Designing a nanobody against a Laroyevirus head-to-tail stopper: a residue-by-residue account

An aspartate set among prolines is the most distinctive feature of this site. It sits in an exposed loop of a head-to-tail stopper from Laroyevirus, carrying a negative charge in otherwise mostly nonpolar surroundings. Proteins of this family sit at the junction between the capsid and tail of a phage. The sequence modelled here may be only one domain of the protein.

Target sequence: MIRVDFDVISSMVGPDIPPQRLPHAPRVGDEIELAASGDVFTVKTVTWMLPETIHDEAWVMVRLI

The binder is a nanobody, numbered sequentially along the chain shown rather than by an antibody scheme.

Starting binder sequence: EVQLVESGGGLVQPGGSLRLSCAASGFTFSEYKMSWVRQAPGKGLEWVSYILRSARFTNYADSVKGRFTISRDNSKNTLYLQMNSLRAEDTASYYCARGGYYTPKGTVWGQGTLVTVSS

No binder described here has been made or tested: the structures are models, and every effect on binding is a computed prediction.

The aspartate is target D16. In the starting model, binder R53 (CDR2) forms a salt bridge with it, while K33 (CDR1), G100 and Y102 (both CDR3) reach it with backbone hydrogen bonds. Binder Y50 and L52 (CDR2) cover target D7, L52 also reaches M61, and F57 lies over M49, W59 and M61. The rest of CDR3 runs along the target loop from V13 to P18. Each mutant below carries one substitution on the baseline, meaning the best design so far, and replaces it only if predicted to bind better.

1. Provided L52A is present, the binder's hold on the target is predicted to loosen badly. L52 is in CDR2, and in the baseline its side chain packs against target D7 and M61. With alanine, the model no longer settles on a trustworthy placement, so there are no new contacts to read. The likely reason is size: alanine is too small to fill the space leucine occupies. The starting design remains the baseline.

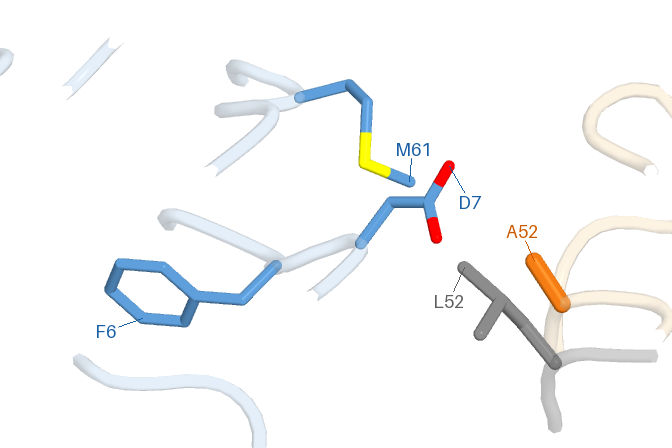
Close-up of L52A, with the old side chain in gray, the new one in orange and target residues F6, D7 and M61 in blue. Only one of the repeated predictions is pictured each time, with dashes for its possible hydrogen bonds; the discussion ignores those that don't recur across predictions.

2. The Y50R change seems to hurt, with a large predicted loss of affinity. Y50, also in CDR2, hydrogen-bonds to target D7 and packs against it. Arginine could in principle pair with that acid, yet the model finds no dependable pose. Perhaps a long, charged side chain is a poor replacement for an aromatic one here. The baseline is unchanged.

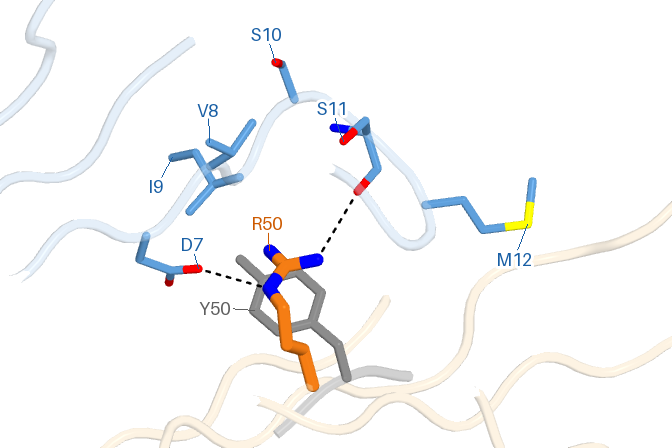
Close-up of Y50R, with target residues D7, V8, I9, S10, S11 and M12.

3. Status of G100N: predicted affinity diminished versus the running best. G100 lies in CDR3 and shares a backbone-to-backbone hydrogen bond with target D16. In the mutant the whole pose shifts and N100 makes only slight contact with D16. K33 gains a salt bridge to D16, but R53 loses its own, and K33 gives up its hydrogen bonds to V8 and D16. A plausible reading is that glycine's lack of a side chain allows the close approach. G100 stays in the baseline.

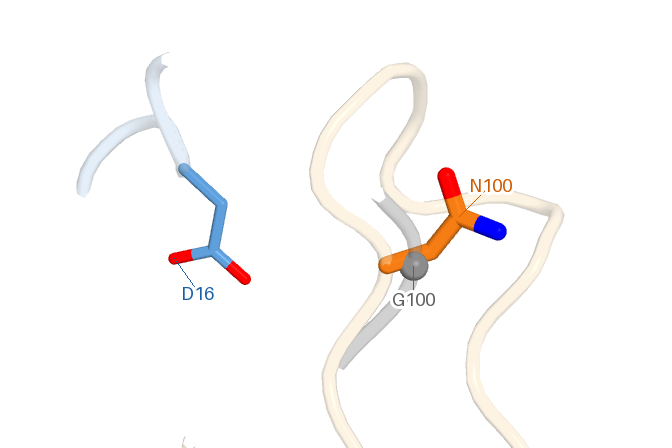
Close-up of G100N, with the old binder laid onto the new pose and target residue D16 drawn.

4. Change: L52N. Predicted effect on the binder's hold on the target: much looser. This returns to the CDR2 leucine that covers D7 and M61. Asparagine is closer to leucine in size than alanine is, but it is polar, and again no reliable pose emerges. The inference is that the position needs nonpolar character as well as bulk. The baseline keeps L52.

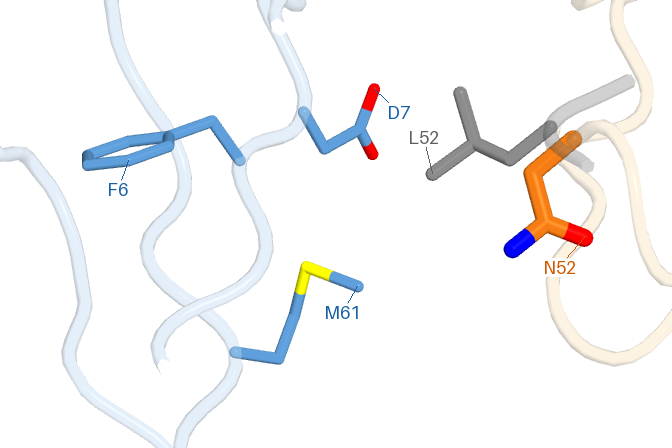
Close-up of L52N, with target residues F6, D7 and M61.

5. Provided Y50H is present, the binder's hold on the target is predicted to hold. Histidine keeps the hydrogen bond to target D7 but loses tyrosine's packing against it. Nearby, N59 gains a hydrogen bond to D7, framework L45 packs on M12, and the K33 side chain moves its hydrogen bond from the backbone of V8 to that of P15. Histidine, like tyrosine, is an aromatic ring that can hydrogen-bond, which may be why it is tolerated. Being no better, it is not carried forward.

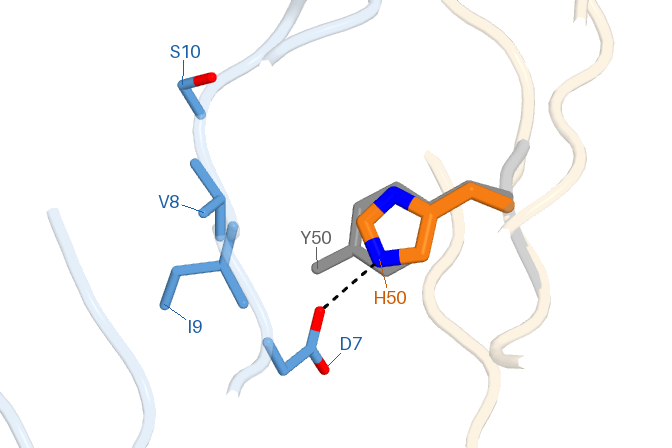
Close-up of Y50H, with target residues D7, V8, I9 and S10.

6. The N59I change seems to hurt, and the predicted loss is large. N59 lies at the end of CDR2, and in the baseline it only grazes target I9. Isoleucine might be expected to suit such a nonpolar neighbor, but the model loses its confident placement. The baseline contact is too slight to explain so large an effect. N59 stays.

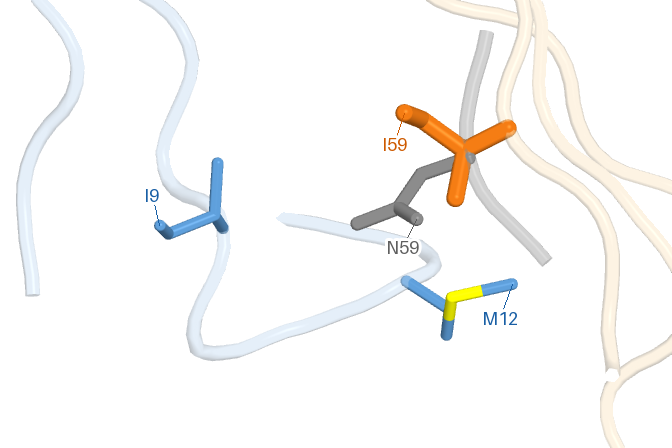
Close-up of N59I, with target residues I9 and M12.

7. Status of R98F: predicted affinity greatly diminished versus the running best. R98 is near the start of CDR3 and has only a faint contact with target V13. Phenylalanine swaps a positive charge for an aromatic ring, and no credible pose results. The lost contact is minor, so the interface itself does not account for the outcome. The baseline retains R98.

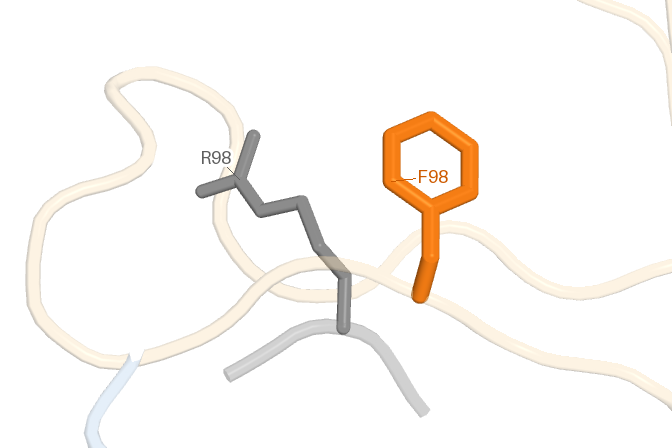
Close-up of R98F, with no target residue close enough to be drawn.

8. Change: P104F. Predicted effect on the binder's hold on the target: looser. P104, in CDR3, packs against target P15. Phenylalanine has no lasting contact with the target, and the pose moves. R53 exchanges its salt bridge with D16 for one with D5, which also brings it near the like charge of R3, and K33 loses its hydrogen bonds to V8 and D16. The larger ring probably does not fit where proline did. P104 remains in the baseline.

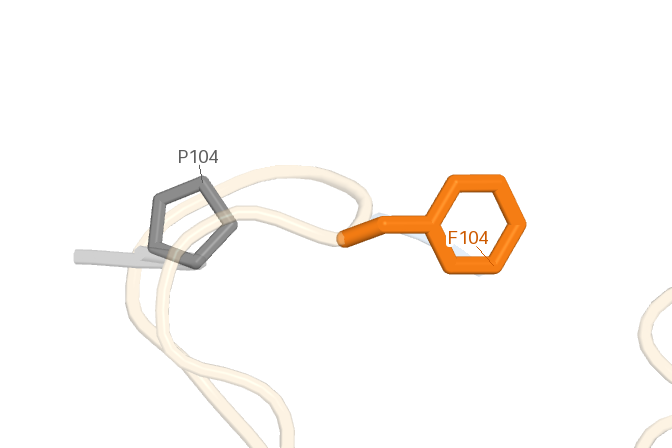
Close-up of P104F, with the old binder laid onto the new pose and no target residue close enough to be drawn.

9. Provided R98D is present, the binder's hold on the target is predicted to loosen badly. Here the CDR3 arginine that grazes V13 has its charge reversed. As with phenylalanine, the model offers no convincing pose. Both replacements remove the positive charge, which may matter, though the target contacts do not show how. The baseline still carries R98.

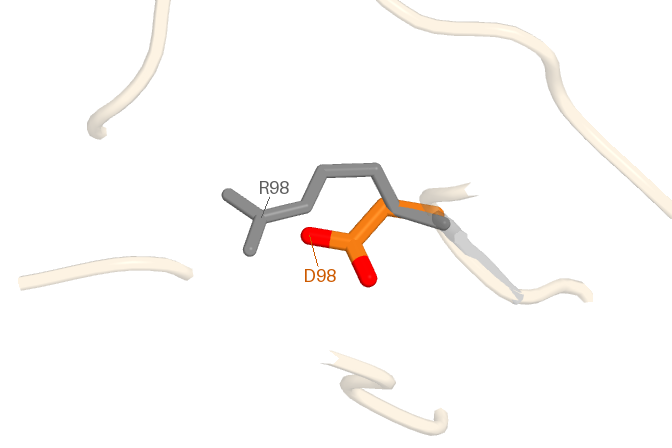
Close-up of R98D, with the variant laid onto the earlier design's pose and no target residue close enough to be drawn.

10. The G99I change seems to help, with a clear predicted gain in affinity. G99, in CDR3, only brushes target V13, G14 and D16; isoleucine packs firmly on V13. Around it, Y50 reaches M12, Y101 reaches I17, and the K33 side chain hydrogen-bonds to the backbone of S11. There are costs: R53 loses its salt bridge with D16, K33 its backbone hydrogen bond to D16, and L52 its contact with M61. The gain probably reflects a nonpolar side chain meeting a nonpolar valine. G99I joins the baseline.

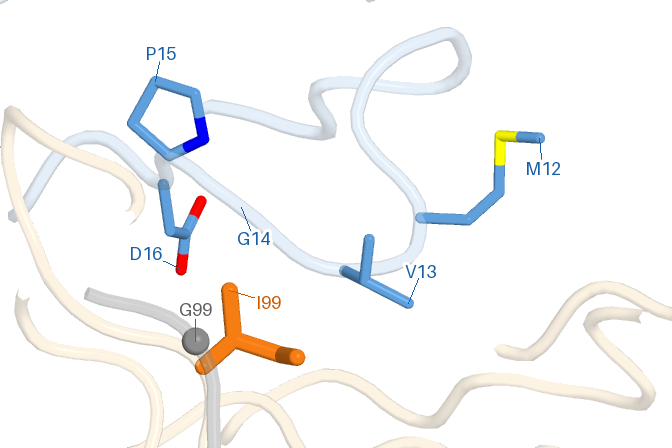
Close-up of G99I, with target residues M12, V13, G14, P15 and D16.

11. Status of Y102F: predicted affinity retained from the running best. Y102, in CDR3, packs on target P18, hydrogen-bonds to Q20, and makes backbone hydrogen bonds to D16 and S37. Phenylalanine keeps all of these except the bond to Q20, which goes with the hydroxyl. That bond therefore seems to add little, while the ring and backbone contacts persist. The baseline keeps Y102.

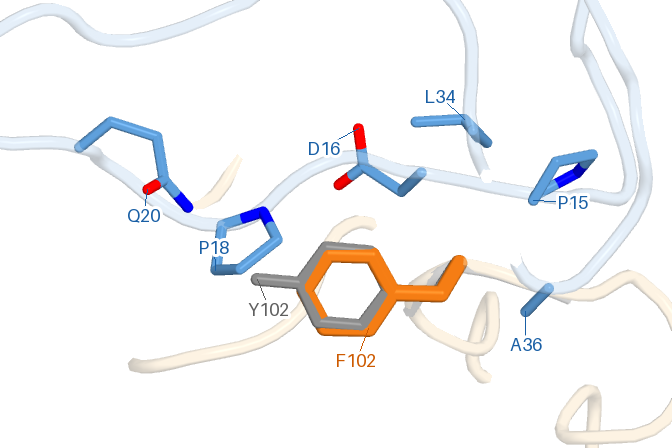
Close-up of Y102F, with target residues P15, D16, P18, Q20, L34 and A36.

12. Change: S54D. Predicted effect on the binder's hold on the target: tighter. S54 is in CDR2 and has no stable contact with the target in the baseline. Aspartate introduces a negative charge but only skims target W59, and no other contact changes. So slight a touch does not explain the improvement. S54D is carried forward alongside G99I.

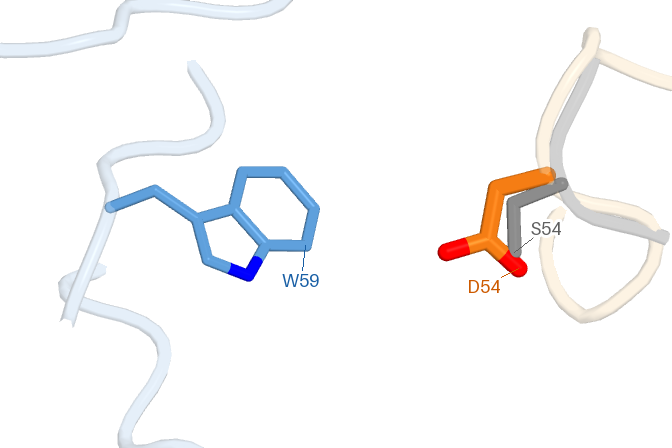
Close-up of S54D, with target residue W59.

13. Provided G106N is present, the binder's hold on the target is predicted to hold. G106 is late in CDR3 and has no steady target contact, and neither does the asparagine. The one recorded difference is that Y102 loses its hydrogen bond to Q20, the same bond that Y102F removes without a predicted penalty. A side chain that stays clear of the target would be expected to matter little. The baseline keeps G106.

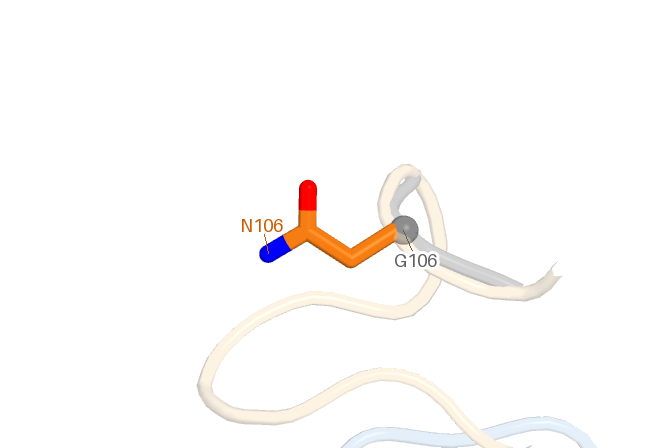
Close-up of G106N, with no target residue close enough to be drawn.

14. The S35D change seems to hurt, and the predicted loss is large. S35 belongs to CDR1, and its side chain hydrogen-bonds to the backbone of target M12. Aspartate leaves the model without a confident pose. The likely problem is a larger, charged side chain in place of a small neutral one. The baseline retains S35.

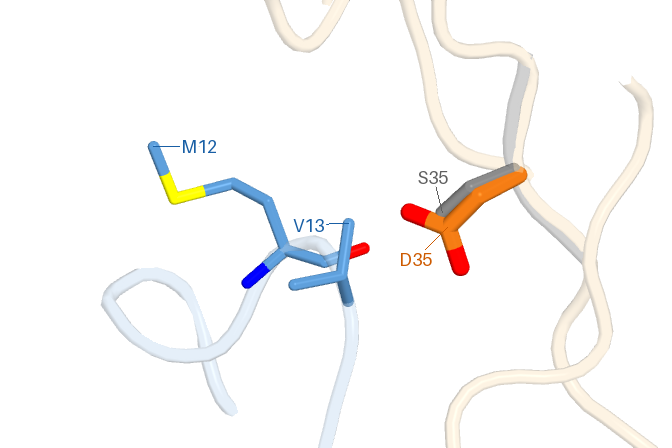
Close-up of S35D, with the variant laid onto the earlier design's pose and target residues M12 and V13 drawn.

15. Status of I99Y: predicted affinity greatly diminished versus the running best. I99 packs on target V13 and D16. Tyrosine covers both and adds G14, and neighboring F57, A97 and T107 gain packing too. Against that, S35 loses its hydrogen bond to M12, K33 loses the one to S11, and W47 no longer packs on M12. The bulkier ring may displace these neighbors, so local contact alone is a poor guide. The baseline keeps I99.

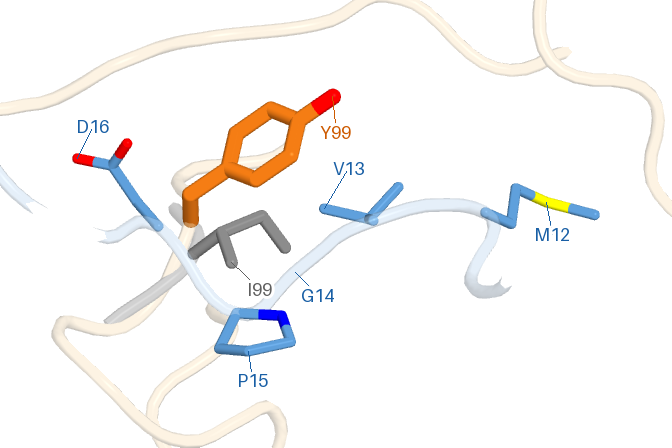
Close-up of I99Y, with target residues M12, V13, G14, P15 and D16.

16. Change: R53W. Predicted effect on the binder's hold on the target: much looser. In the current baseline, CDR2 residue R53 packs on target P19. Tryptophan leaves P19 for R3 and D5, with a hydrogen bond to D5, while L52 regains M61 and F57 packs on M49. Those gains do not rescue the design. One possible reason is the loss of a positive charge near acidic D5 and D16. R53 stays in the baseline.

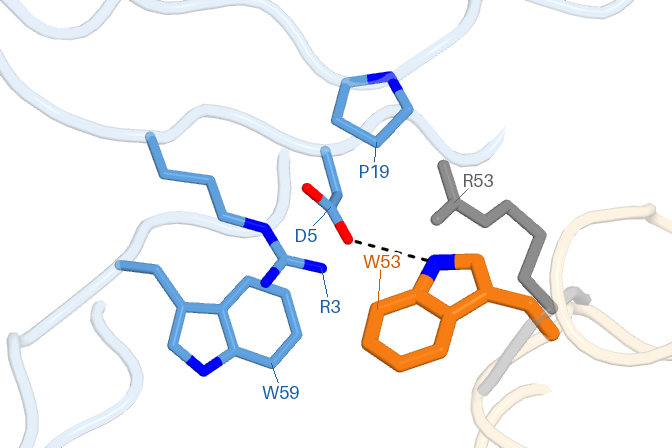
Close-up of R53W, with target residues R3, D5, P19 and W59.

17. Provided P104V is present, the binder's hold on the target is predicted to loosen. Valine loses proline's packing on target P15 and finds no steady partner. F57 gains M49 and Y102 gains I17, but Y102 loses its backbone hydrogen bond to S37 and W109 its packing on V13. Valine is nonpolar, as proline is, so nonpolar character alone does not seem to be enough here. P104 is kept.

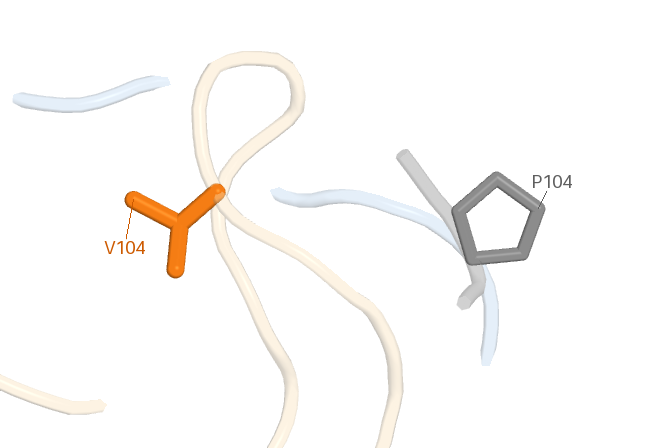
Close-up of P104V, with the old binder laid onto the new pose and no target residue close enough to be drawn.

18. The P104T change seems to do nothing to predicted affinity. Threonine touches V13, G14 and P15 only lightly. K33 rearranges, gaining hydrogen bonds to G14 and D16 while losing those to V8 and S11; W47 packs on V13, and S35 gives up its bond to M12. Threonine is similar in size to valine but polar, which may help it here. As it brings no gain, the baseline keeps P104.

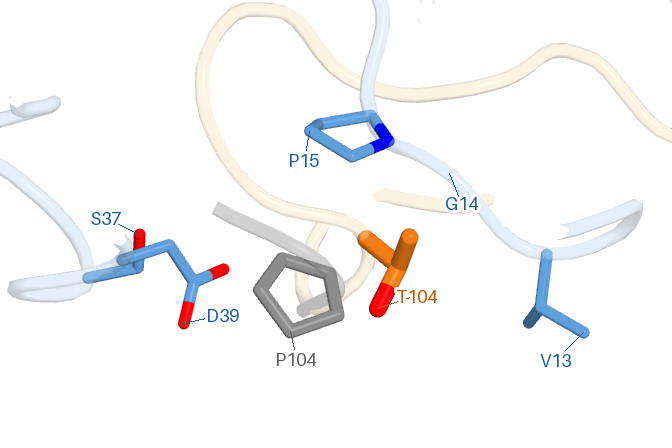
Close-up of P104T, with target residues V13, G14, P15, S37 and D39.

19. Status of R53H: predicted affinity greatly diminished versus the running best. Histidine still packs on target P19, K33 gains a salt bridge with D16, and L52 reaches D5. However, K33 loses its hydrogen bonds to V8 and S11, and S35 loses its bond to M12. Histidine is shorter than arginine and usually uncharged, so, as with tryptophan, a dependable positive charge is missing. R53 stays in place.

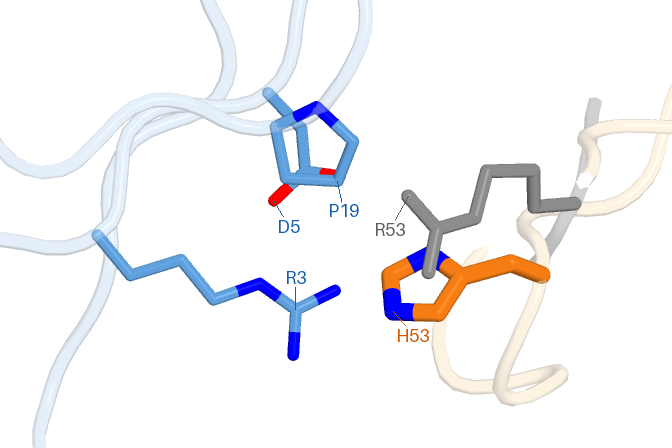
Close-up of R53H, with target residues R3, D5 and P19.

The best design overall is the starting nanobody with G99I and S54D, predicted to bind far better than the start.

Final binder sequence: EVQLVESGGGLVQPGGSLRLSCAASGFTFSEYKMSWVRQAPGKGLEWVSYILRDARFTNYADSVKGRFTISRDNSKNTLYLQMNSLRAEDTASYYCARIGYYTPKGTVWGQGTLVTVSS

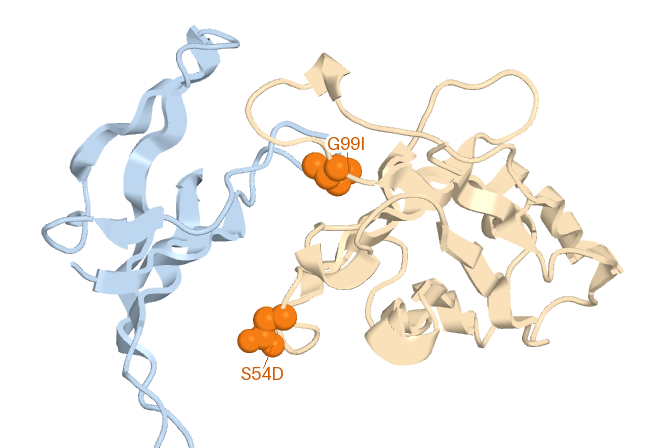
The whole final complex, with the target in pale blue, the binder in pale orange and the side chains that differ from the start as orange spheres.

What this target wants from a binder, as far as the predictions go, is a well-fitted surface around D7, V13 and D16. They favor a sizeable nonpolar side chain at binder position 52, over D7, since both alanine and asparagine fail there. Position 50 favors an aromatic ring that can hydrogen-bond to D7: tyrosine and histidine both serve, arginine does not. Position 99 favors isoleucine against V13, ahead of both glycine and the bulkier tyrosine.

Near D16, the predictions favor glycine at position 100, though only asparagine was tried against it. At position 102 an aromatic ring is enough, with or without the hydroxyl. Position 53 favors arginine over tryptophan or histidine, even though its salt bridge with D16 is absent from the final model. Position 104 accepts proline or threonine but not phenylalanine or valine, a pattern that neither size nor polarity explains alone.

The predictions advise against a charged side chain at position 35, and against replacing R98 or N59, although the contacts of those last two do not reveal why. Aspartate at position 54 is favored for equally unclear reasons, and position 106 tolerates asparagine. The broader lesson is to avoid judging a substitution by its new contacts alone: I99Y and R53W both gain some, and both are predicted to bind much more weakly.